Student: The target is an MbcA/ParS/Xre family antitoxin from Oceanospirillales, possibly a single domain of it, and the binder is a nanobody.

Target: MTSTNAREVPDEALVLGTAIANLRPLLDLTHAELHKIIGRDRKTIARSGIEPASPSGQLATLLIRVYRSAHVLMGDDNGVIHWLNTRNKAFGRQPKELLFTTQGLVSVVSYLDAHRGKV

Starting nanobody: QVQLVESGGGLVQAEGSLRLSCLVSGDVLDAFVMGWYRQAPGKQREFVARILVFDIISYADSVRGRFTISKDNSKKTLYLQMGSLQPEDTAVYYCRLSRLGSYWGQGTQVTVSS

Folding the sequences together gives this model.
């Protein structure tokens, strides 16, 4: 008897790893920048994924939220990238610069969440 | 407070079709995957189909070509279109969503008679 699914319920660490690998170009991030943001390098992500409950997994889901929240507000991928790379008065810098610390990433998420809640 | 509610199950004859729905409530912008699982009596819950946040779709081998997963973001609903149903597809079907935590619906029964 051979199981084509190996474990009946797929390993969600590999699923999150795939999601993050696809997110990287949508935010115009280099592999090095992504590694700095979530603390997990490209080869490890490809081979082992990202455990969702781990520190890197939590950062990865926050980064997904940055993309999706910004996309709601900006309308398309070019708008998201432009917004990330344009000085924002609320931050005093480009939002992309904030992504590289946990506190900064949370600040960007909070900013976008607040602006999406406006009618 | 994410909630998932499945519907659309029922009794159908072999070779028939059903469409399952999963209504999602709550804030799920950080979700990275949604999918369908099923559990037949006396068996472990098994993967059926999933769709990742960027529309990457996967199917279990046993359903590939017969089932189709899709979503409608405006209705916050995940679908499973099931065709060419066989008695072996009889199970409770569960919707699953994963973000910081994982969420399951209560399930909807699908029964395929021969």
């Amino acid at each position: 008897m051979t199981s084509t699914n190996a474990r009946e319920v797929p390993d969600e660490a590999l699923v999150l790893g795939t999601a993050i690998a696809n997110l990287r170009p949508l935010l115009d991030l280099t592999h090095a920048e992504l590694h700095k943001i979530i603390g997990r390098d490209r080869k490890t992500i490809a081979r082992s994924g990202i455990e969702p409950a781990s520190p890197s997994g939590q950062l990865a889901t926050l980064l997904i939220r940055v993309y999706r929240s910004a996309h709601v507000l900006m309308g398309d991928d070019n708008g998201v990238i432009h917004w990330l790379n344009t000085r924002n008065k609320a931050f005093g810098r480009q939002p992309k610069e904030l992504l590289f610390t946990t506190q900064g990433l949370v600040s960007v998420v909070s900013y976008l969440d607040a602006h999406r809640g406006k009618v | 407070q994410v909630q998932l509610v499945e519907s659309g199950g029922g009794l159908v004859q072999a070779e028939g079709s059903l469409r399952l729905s999963c209504l999602v409530s709550g804030d799920v912008l950080d979700a990275f995957v949604m999918g369908w699982y099923r559990q037949a009596p006396g068996k472990q819950r098994e993967f059926v189909a999933r769709i990742l946040v960027f529309d990457i779709i996967s199917y279990a081998d046993s359903v590939r070509g017969r089932f189709t997963i899709s979503k409608d973001n405006s209705k916050k609903t995940l679908y499973l279109q099931m065709g060419s149903l066989q008695p072996e597809d009889t199970a409770v079907y569960y919707c699953r969503l994963s973000r910081l935590g994982s969420y399951w619906g209560q399930g909807t029964q699908v029964t395929v008679s021969s």

Where is the site?

Tutor: It spans the target's helical stretches Val15 to Leu26 and Gln58 to Ser69, plus Arg116 and loop residues including Val9, Pro10, Glu12 and Pro52. Numbering is sequential along each chain, not an antibody scheme. All structures here are computed, and each change in binding comes from how a structure prediction model scores that variant's interface, not from measurement.

Student: What does p.Leu29Gln/p.Arg99Ser do to the nanobody?

Tutor: It is predicted to strengthen binding, and becomes the running best. In CDR1, Gln29 keeps leucine's contacts with target Arg65 and Arg116 but loses those with Arg68. In CDR3, position 99 is marginal before and after, while binder Arg96 settles closer against target Glu12. These contacts don't clearly explain the gain.

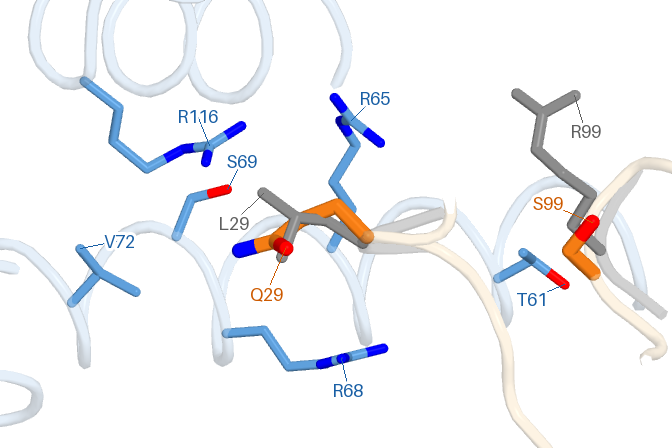
Substitutions p.Leu29Gln/p.Arg99Ser near target Thr61, Arg65, Arg68 and Arg116, with old side chains gray, new ones orange and target residues blue. Each close-up shows one of several predicted models, with close polar atoms joined by dashes; some don't hold up in repeat predictions, and the text doesn't count them.

Student: And p.Arg50Thr, in CDR2?

Tutor: Predicted binding is much weaker. Arg50 lies against target Val15, whereas threonine only grazes target Pro10. Arginine's long stem can cover a hydrophobic group, and threonine probably lacks the reach.

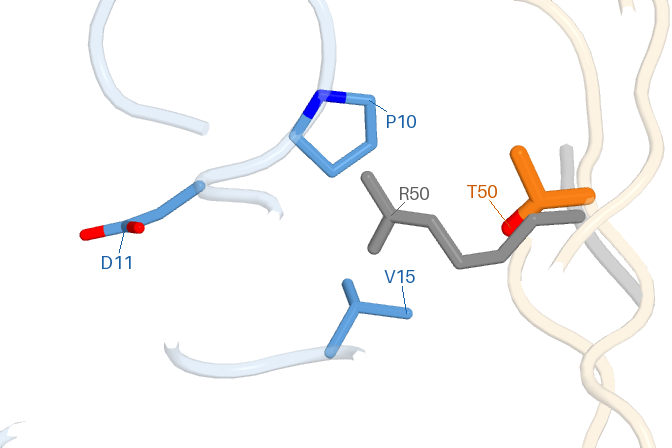
Substitution p.Arg50Thr with target Pro10, Asp11 and Val15.

Student: What about p.Asp27Ser/p.Arg96His/p.Ser98Arg?

Tutor: That design is inferior by the score. CDR1's Asp27 gives up salt bridges to target Arg65 and Lys118, and CDR3's Arg96 gives up its bridge to target Glu12. Arg98 now pairs with Glu12 and meets target Pro52, apparently without compensating. The individual costs can't be separated.

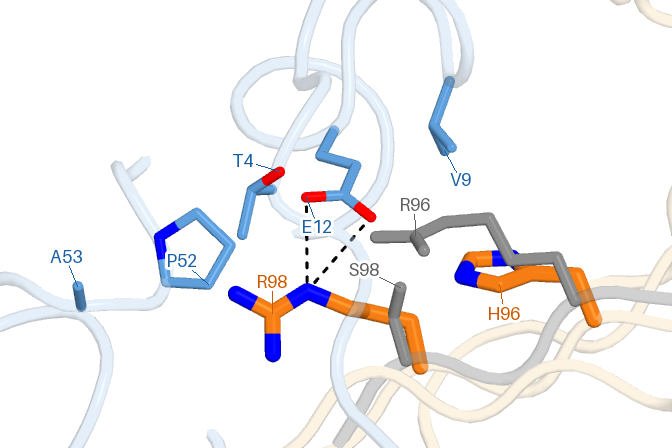
Substitutions p.Ser98Arg/p.Arg96His near target Val9, Glu12 and Pro52.

Student: How does p.Ala31Tyr/p.Arg96Asp fare?

Tutor: It is expected to reduce affinity sharply, and the nanobody cannot be placed reliably. In the running best, the backbone of CDR1's Ala31 hydrogen-bonds to target Arg68. Tyrosine might crowd that spot, or Asp96 might repel target Glu12.

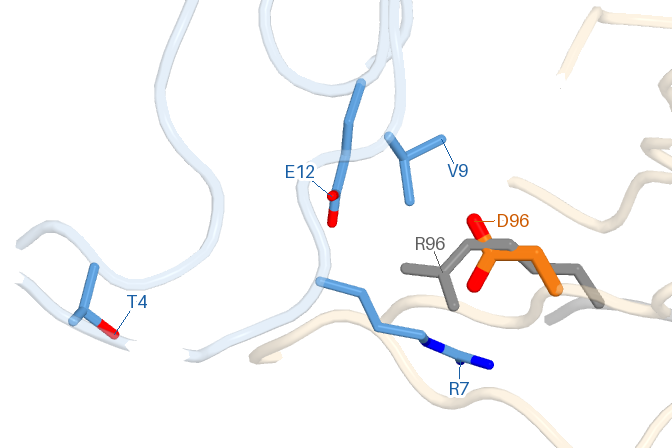
Substitution p.Arg96Asp with target Arg7, Val9 and Glu12.

Student: And p.Arg50Ser/p.Ser102Asn?

Tutor: The pair is predicted to impair binding severely. Ser50 leaves target Val15, and binder Arg96 fits less closely against Glu12. In CDR3, Asn102 merely brushes Glu12, where serine had no stable contact. The resemblance to the threonine design points toward position 50.

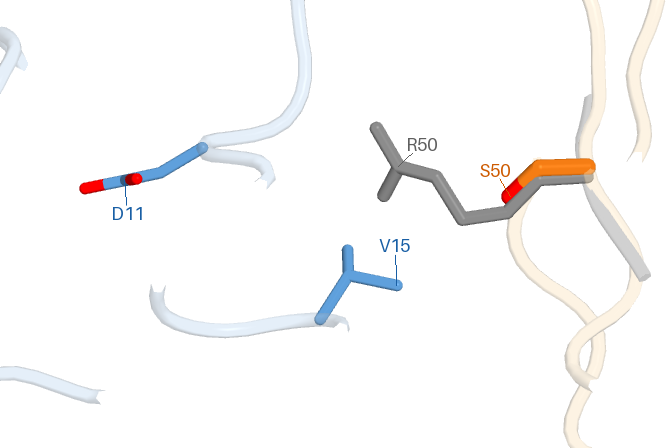
Substitution p.Arg50Ser with target Asp11 and Val15.

Student: What happens with p.Val28Thr, in CDR1?

Tutor: This is expected to enhance affinity, and is carried forward as the running best. Both residues hydrogen-bond to target Arg68 through the backbone, so the contacts offer no explanation. Threonine keeps valine's branched shape while adding a hydroxyl, which may suit these polar surroundings.

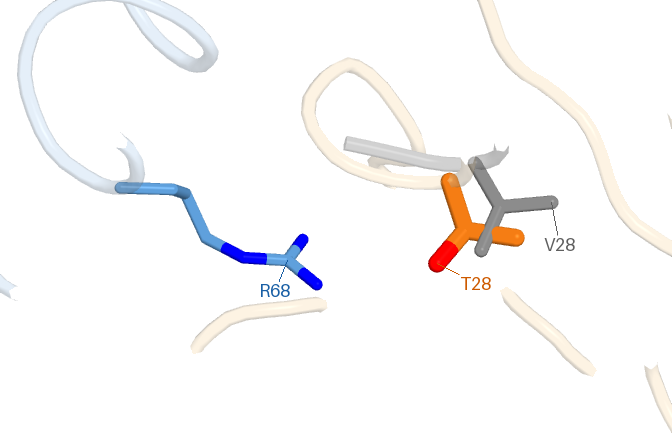
Substitution p.Val28Thr beside target Arg68.

Student: What of p.Phe54Ser/p.Ile56Tyr, both in CDR2?

Tutor: The design is far inferior by the score, with no trustworthy binding arrangement. Phe54 rests on a largely hydrophobic target patch of Asn22, Leu23, Leu26 and Tyr67, which small, polar serine would probably leave uncovered. Tyrosine also adds bulk where Ile56 skims target Thr18 and Asn22.

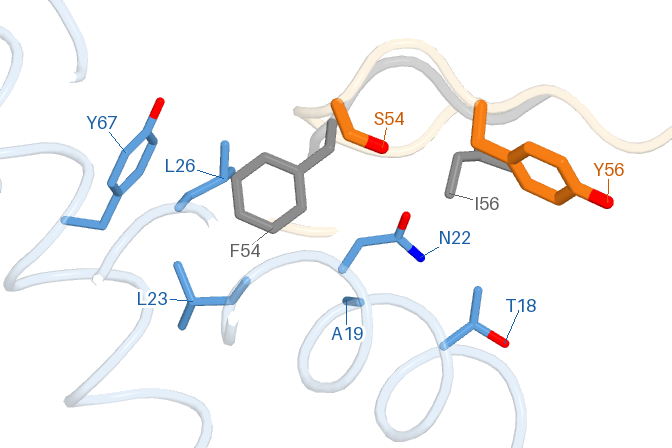
Substitutions p.Phe54Ser/p.Ile56Tyr laid onto the earlier design's pose, near target Asn22, Leu23, Leu26 and Tyr67.

Student: And p.Gln29Ser/p.Phe54Thr?

Tutor: Predicted binding is weaker. Ser29 stays against target Arg65 and hydrogen-bonds to Arg116. Thr54 holds most of the patch but falls short of target Tyr67, which binder Val53 picks up. Binder Leu52 also slips off target Val15, so poorer hydrophobic coverage is one plausible cause.

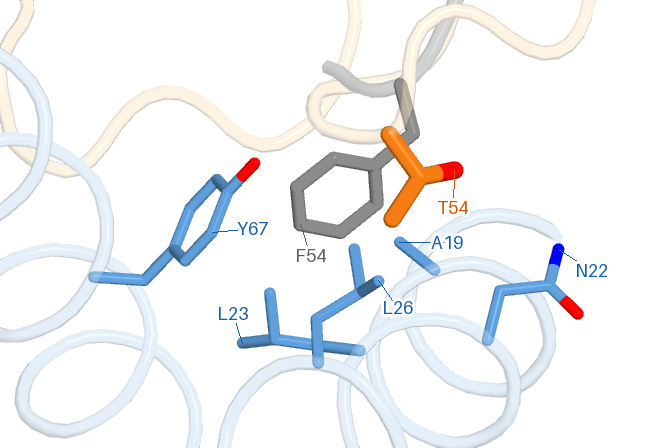
Substitution p.Phe54Thr with target Asn22, Leu23, Leu26 and Tyr67.

Student: How about p.Arg50Asp/p.Ile56Arg?

Tutor: It is predicted to weaken binding greatly. Asp50 abandons target Val15 and brings negative charge near target Asp11, while Arg56 is as peripheral as isoleucine. Binder Arg96 and Trp104 also lose target Val9. Again, a short residue at 50 accompanies a large drop.

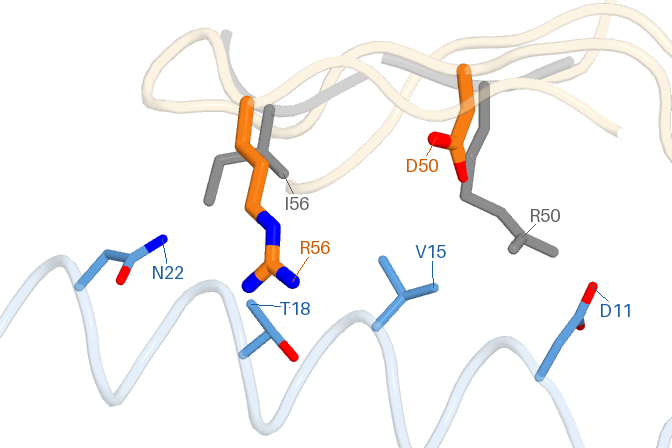
Substitutions p.Ile56Arg/p.Arg50Asp near target Asp11, Val15, Thr18 and Asn22.

Student: What comes of p.Ser98Glu/p.Leu100Met, in CDR3?

Tutor: Expected affinity falls steeply. Ser98's hydrogen bond to target Glu12 disappears, and glutamate would tend to repel that residue. Met100 keeps target Gln58 but trades Thr61 for Leu62, and binder Tyr37, Arg96 and Trp104 lose target Val9. Either substitution could be responsible.

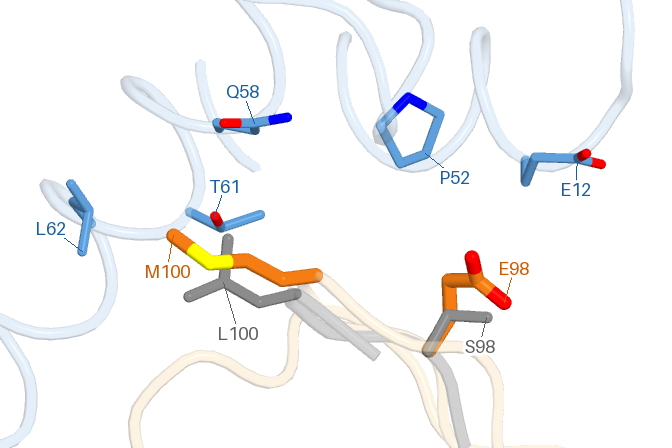
Substitutions p.Leu100Met/p.Ser98Glu near target Glu12, Gln58, Thr61 and Leu62.

Student: And p.Gln29Leu/p.Phe54Leu/p.Leu100Val?

Tutor: This design is superior by the score and becomes the running best. The restored Leu29 regains target Arg68, including the backbone hydrogen bond. Leu54 covers the patch through to Tyr67, so an aromatic ring seems unnecessary, and Val100 keeps target Gln58 and Thr61. Binder Phe32, Tyr37 and Val53 gain target Glu12, Pro10 and Ile64, respectively. The credit belongs to the combination.

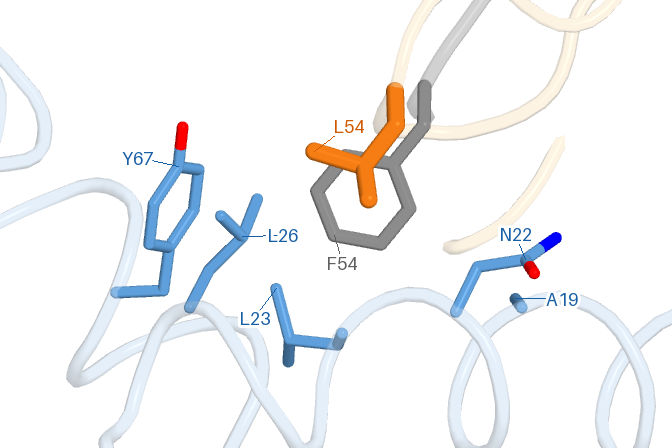
Substitution p.Phe54Leu with target Asn22, Leu23, Leu26 and Tyr67.

Student: What does p.Phe32Tyr do, in CDR1?

Tutor: It is predicted to impair binding badly. Phe32 nestles among target Glu12, Val15, Leu16 and Pro52. Tyrosine keeps the hydrophobic partners and hydrogen-bonds to Glu12, but binder Val53 loses target Ile64. The hydroxyl may be costly to bury or may shift the fit, outweighing the new bond.

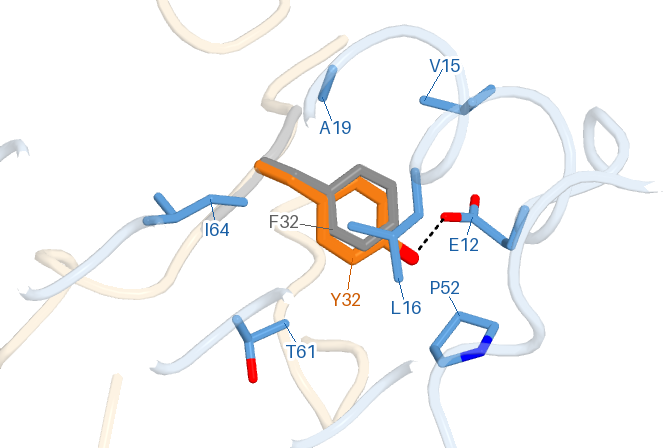
Substitution p.Phe32Tyr among target Glu12, Val15, Leu16 and Pro52.

Student: And p.Leu54Met/p.Ser99His?

Tutor: Predicted binding is far weaker. Met54 retains target Asn22, Leu23 and Leu26 but misses Tyr67, as threonine did. His99, like serine, only skirts target Pro52 and Thr61. Shape at 54 may matter beyond hydrophobicity, though histidine could contribute.

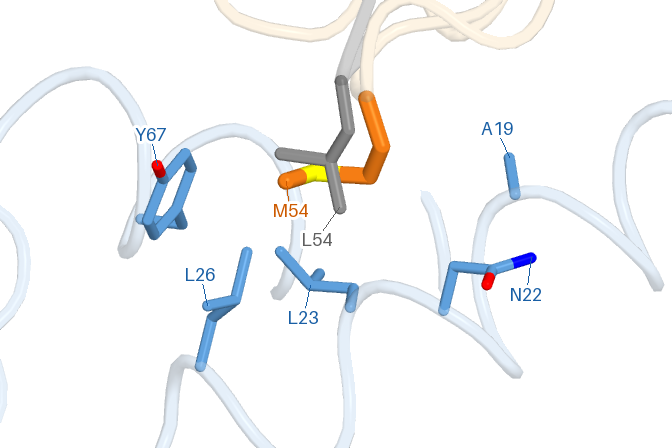
Substitution p.Leu54Met with target Asn22, Leu23, Leu26 and Tyr67.

Student: How does p.Ala31Gly/p.Ile56Leu/p.Ser99Arg compare?

Tutor: It is much inferior by the score, and its placement is uncertain. Glycine could loosen the backbone that bonds to target Arg68, leucine changes the branching where Ile56 meets target Asn22, and Arg99 restores a bulky charge. The cause remains unresolved.

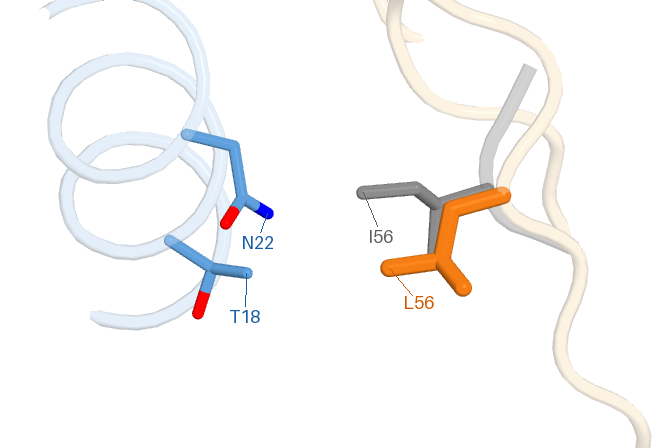
Substitution p.Ile56Leu laid onto the earlier design's pose, beside target Thr18 and Asn22.

Student: What about p.Leu29Ser/p.Ile56Phe?

Tutor: The pair is expected to reduce affinity substantially. Ser29 hydrogen-bonds to target Arg116 but releases Arg68, and Phe56 loses target Asn22 without finding another partner. Binder Phe32 and Tyr37 lose Glu12 and Pro10. Gln29 also lacked Arg68 in improved designs, so that loss alone is an unlikely explanation.

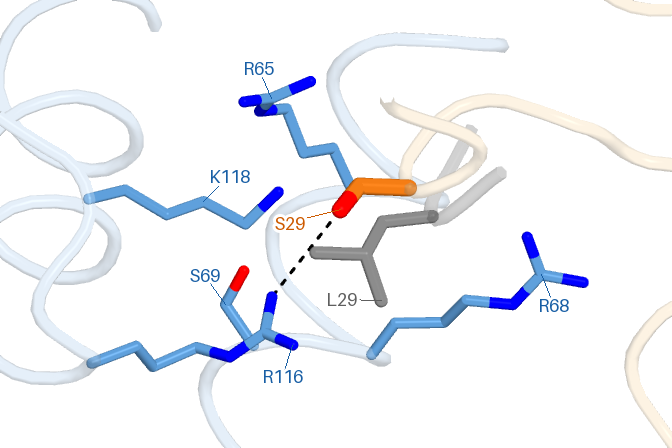
Substitution p.Leu29Ser with target Arg65, Arg68 and Arg116.

Student: And p.Arg96Leu?

Tutor: Predicted binding is essentially unchanged, and the running best stays. The salt bridge to target Glu12 goes, as does binder Tyr37's contact with Pro10, but binder Ser102 now hydrogen-bonds to Glu12. The bridge thus seems dispensable, perhaps because another polar partner steps in.

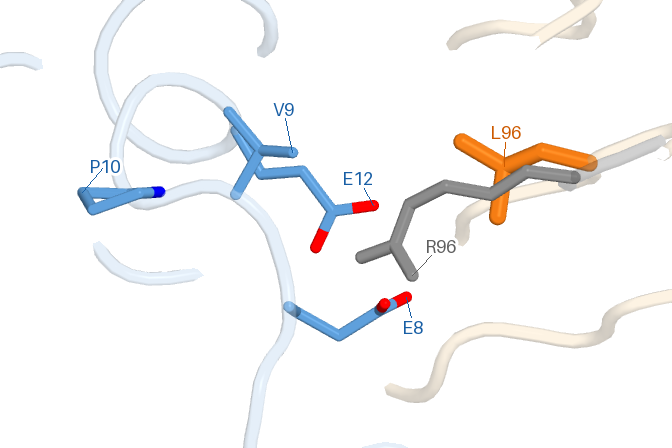
Substitution p.Arg96Leu with target Val9, Pro10 and Glu12.

Student: What happens with p.Phe32Leu/p.Val53Phe/p.Ser98Glu?

Tutor: That is predicted to weaken binding drastically, leaving no dependable pose. Leucine may underfill Phe32's pocket, phenylalanine may crowd target Ile64 and Arg68 where CDR2's Val53 fits, and Glu98 again risks repelling Glu12. None is isolated here.

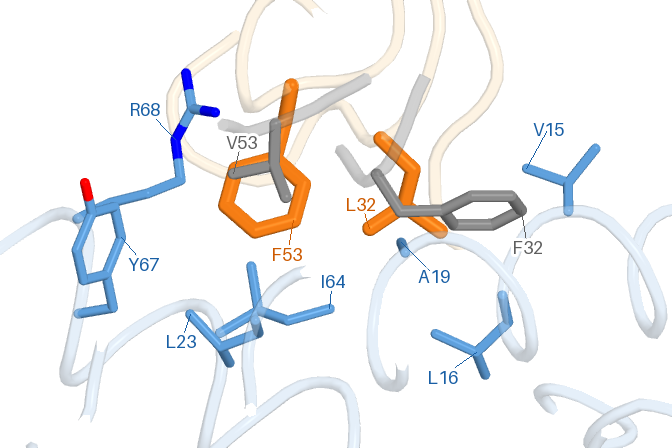
Substitutions p.Phe32Leu/p.Val53Phe near target Val15, Leu16, Ile64 and Arg68.

Student: And p.Leu29Met/p.Phe32Ser?

Tutor: Predicted binding is a great deal weaker. Met29 still lies along target Arg65, Arg68 and Arg116, though without the backbone hydrogen bond. Ser32 makes only glancing contact with target Leu16, Ala19 and Ile64, so the vacated pocket is the likelier cause.

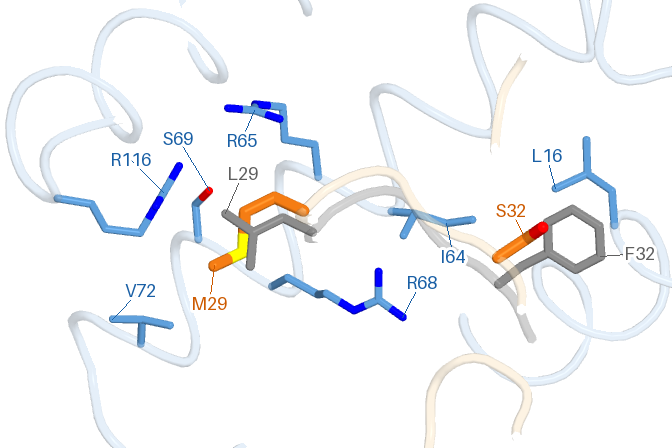
Substitutions p.Leu29Met/p.Phe32Ser near target Leu16, Ile64, Arg65 and Arg68.

Student: Which design is best overall?

Tutor: The one carrying p.Val28Thr/p.Phe54Leu/p.Arg99Ser/p.Leu100Val relative to the start, with Leu29 restored. Its predicted binding is far stronger than the starting nanobody's, and its interface is modelled with confidence.

Final nanobody: QVQLVESGGGLVQAEGSLRLSCLVSGDTLDAFVMGWYRQAPGKQREFVARILVLDIISYADSVRGRFTISKDNSKKTLYLQMGSLQPEDTAVYYCRLSSVGSYWGQGTQVTVSS

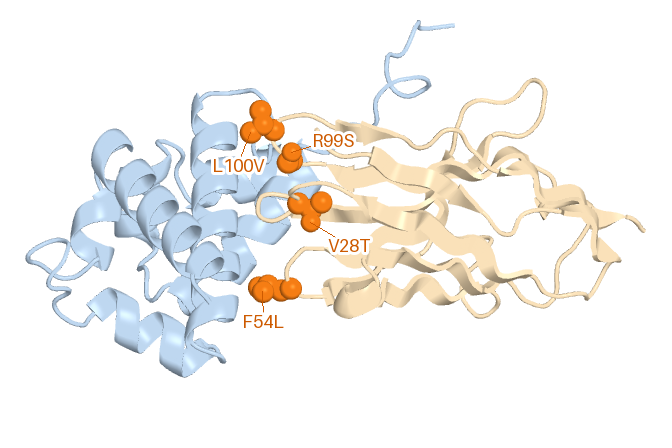
The final complex, with the target pale blue, the binder pale orange and side chains that differ from the start as orange spheres.

Student: So what does this target want from a binder?

Tutor: The predictions favor closely fitted nonpolar contacts. The clearest cases are binder Phe32 among target Val15, Leu16 and Pro52, and the long Arg50 over Val15. At 54 they favor leucine or phenylalanine, reaching target Tyr67, with Val53 and Ile56 retained alongside.

Facing the target's arginines, the best design has Asp27 paired with Arg65, and Thr28, Leu29 and Ala31 bonding to Arg68 through their backbones. In CDR3 it has Ser98 bonded to target Glu12, a small Ser99, and Val100 against target Gln58 and Thr61, while 96 accepts arginine or leucine. Apart from Thr28 and position 96, these preferences and that at 54 rest on combined substitutions, so they are less certain.

The predictions disfavor short residues at 50, an added hydroxyl on Phe32 and, more tentatively, smaller residues at 32, small polar ones at 54 and acidic ones near target Glu12.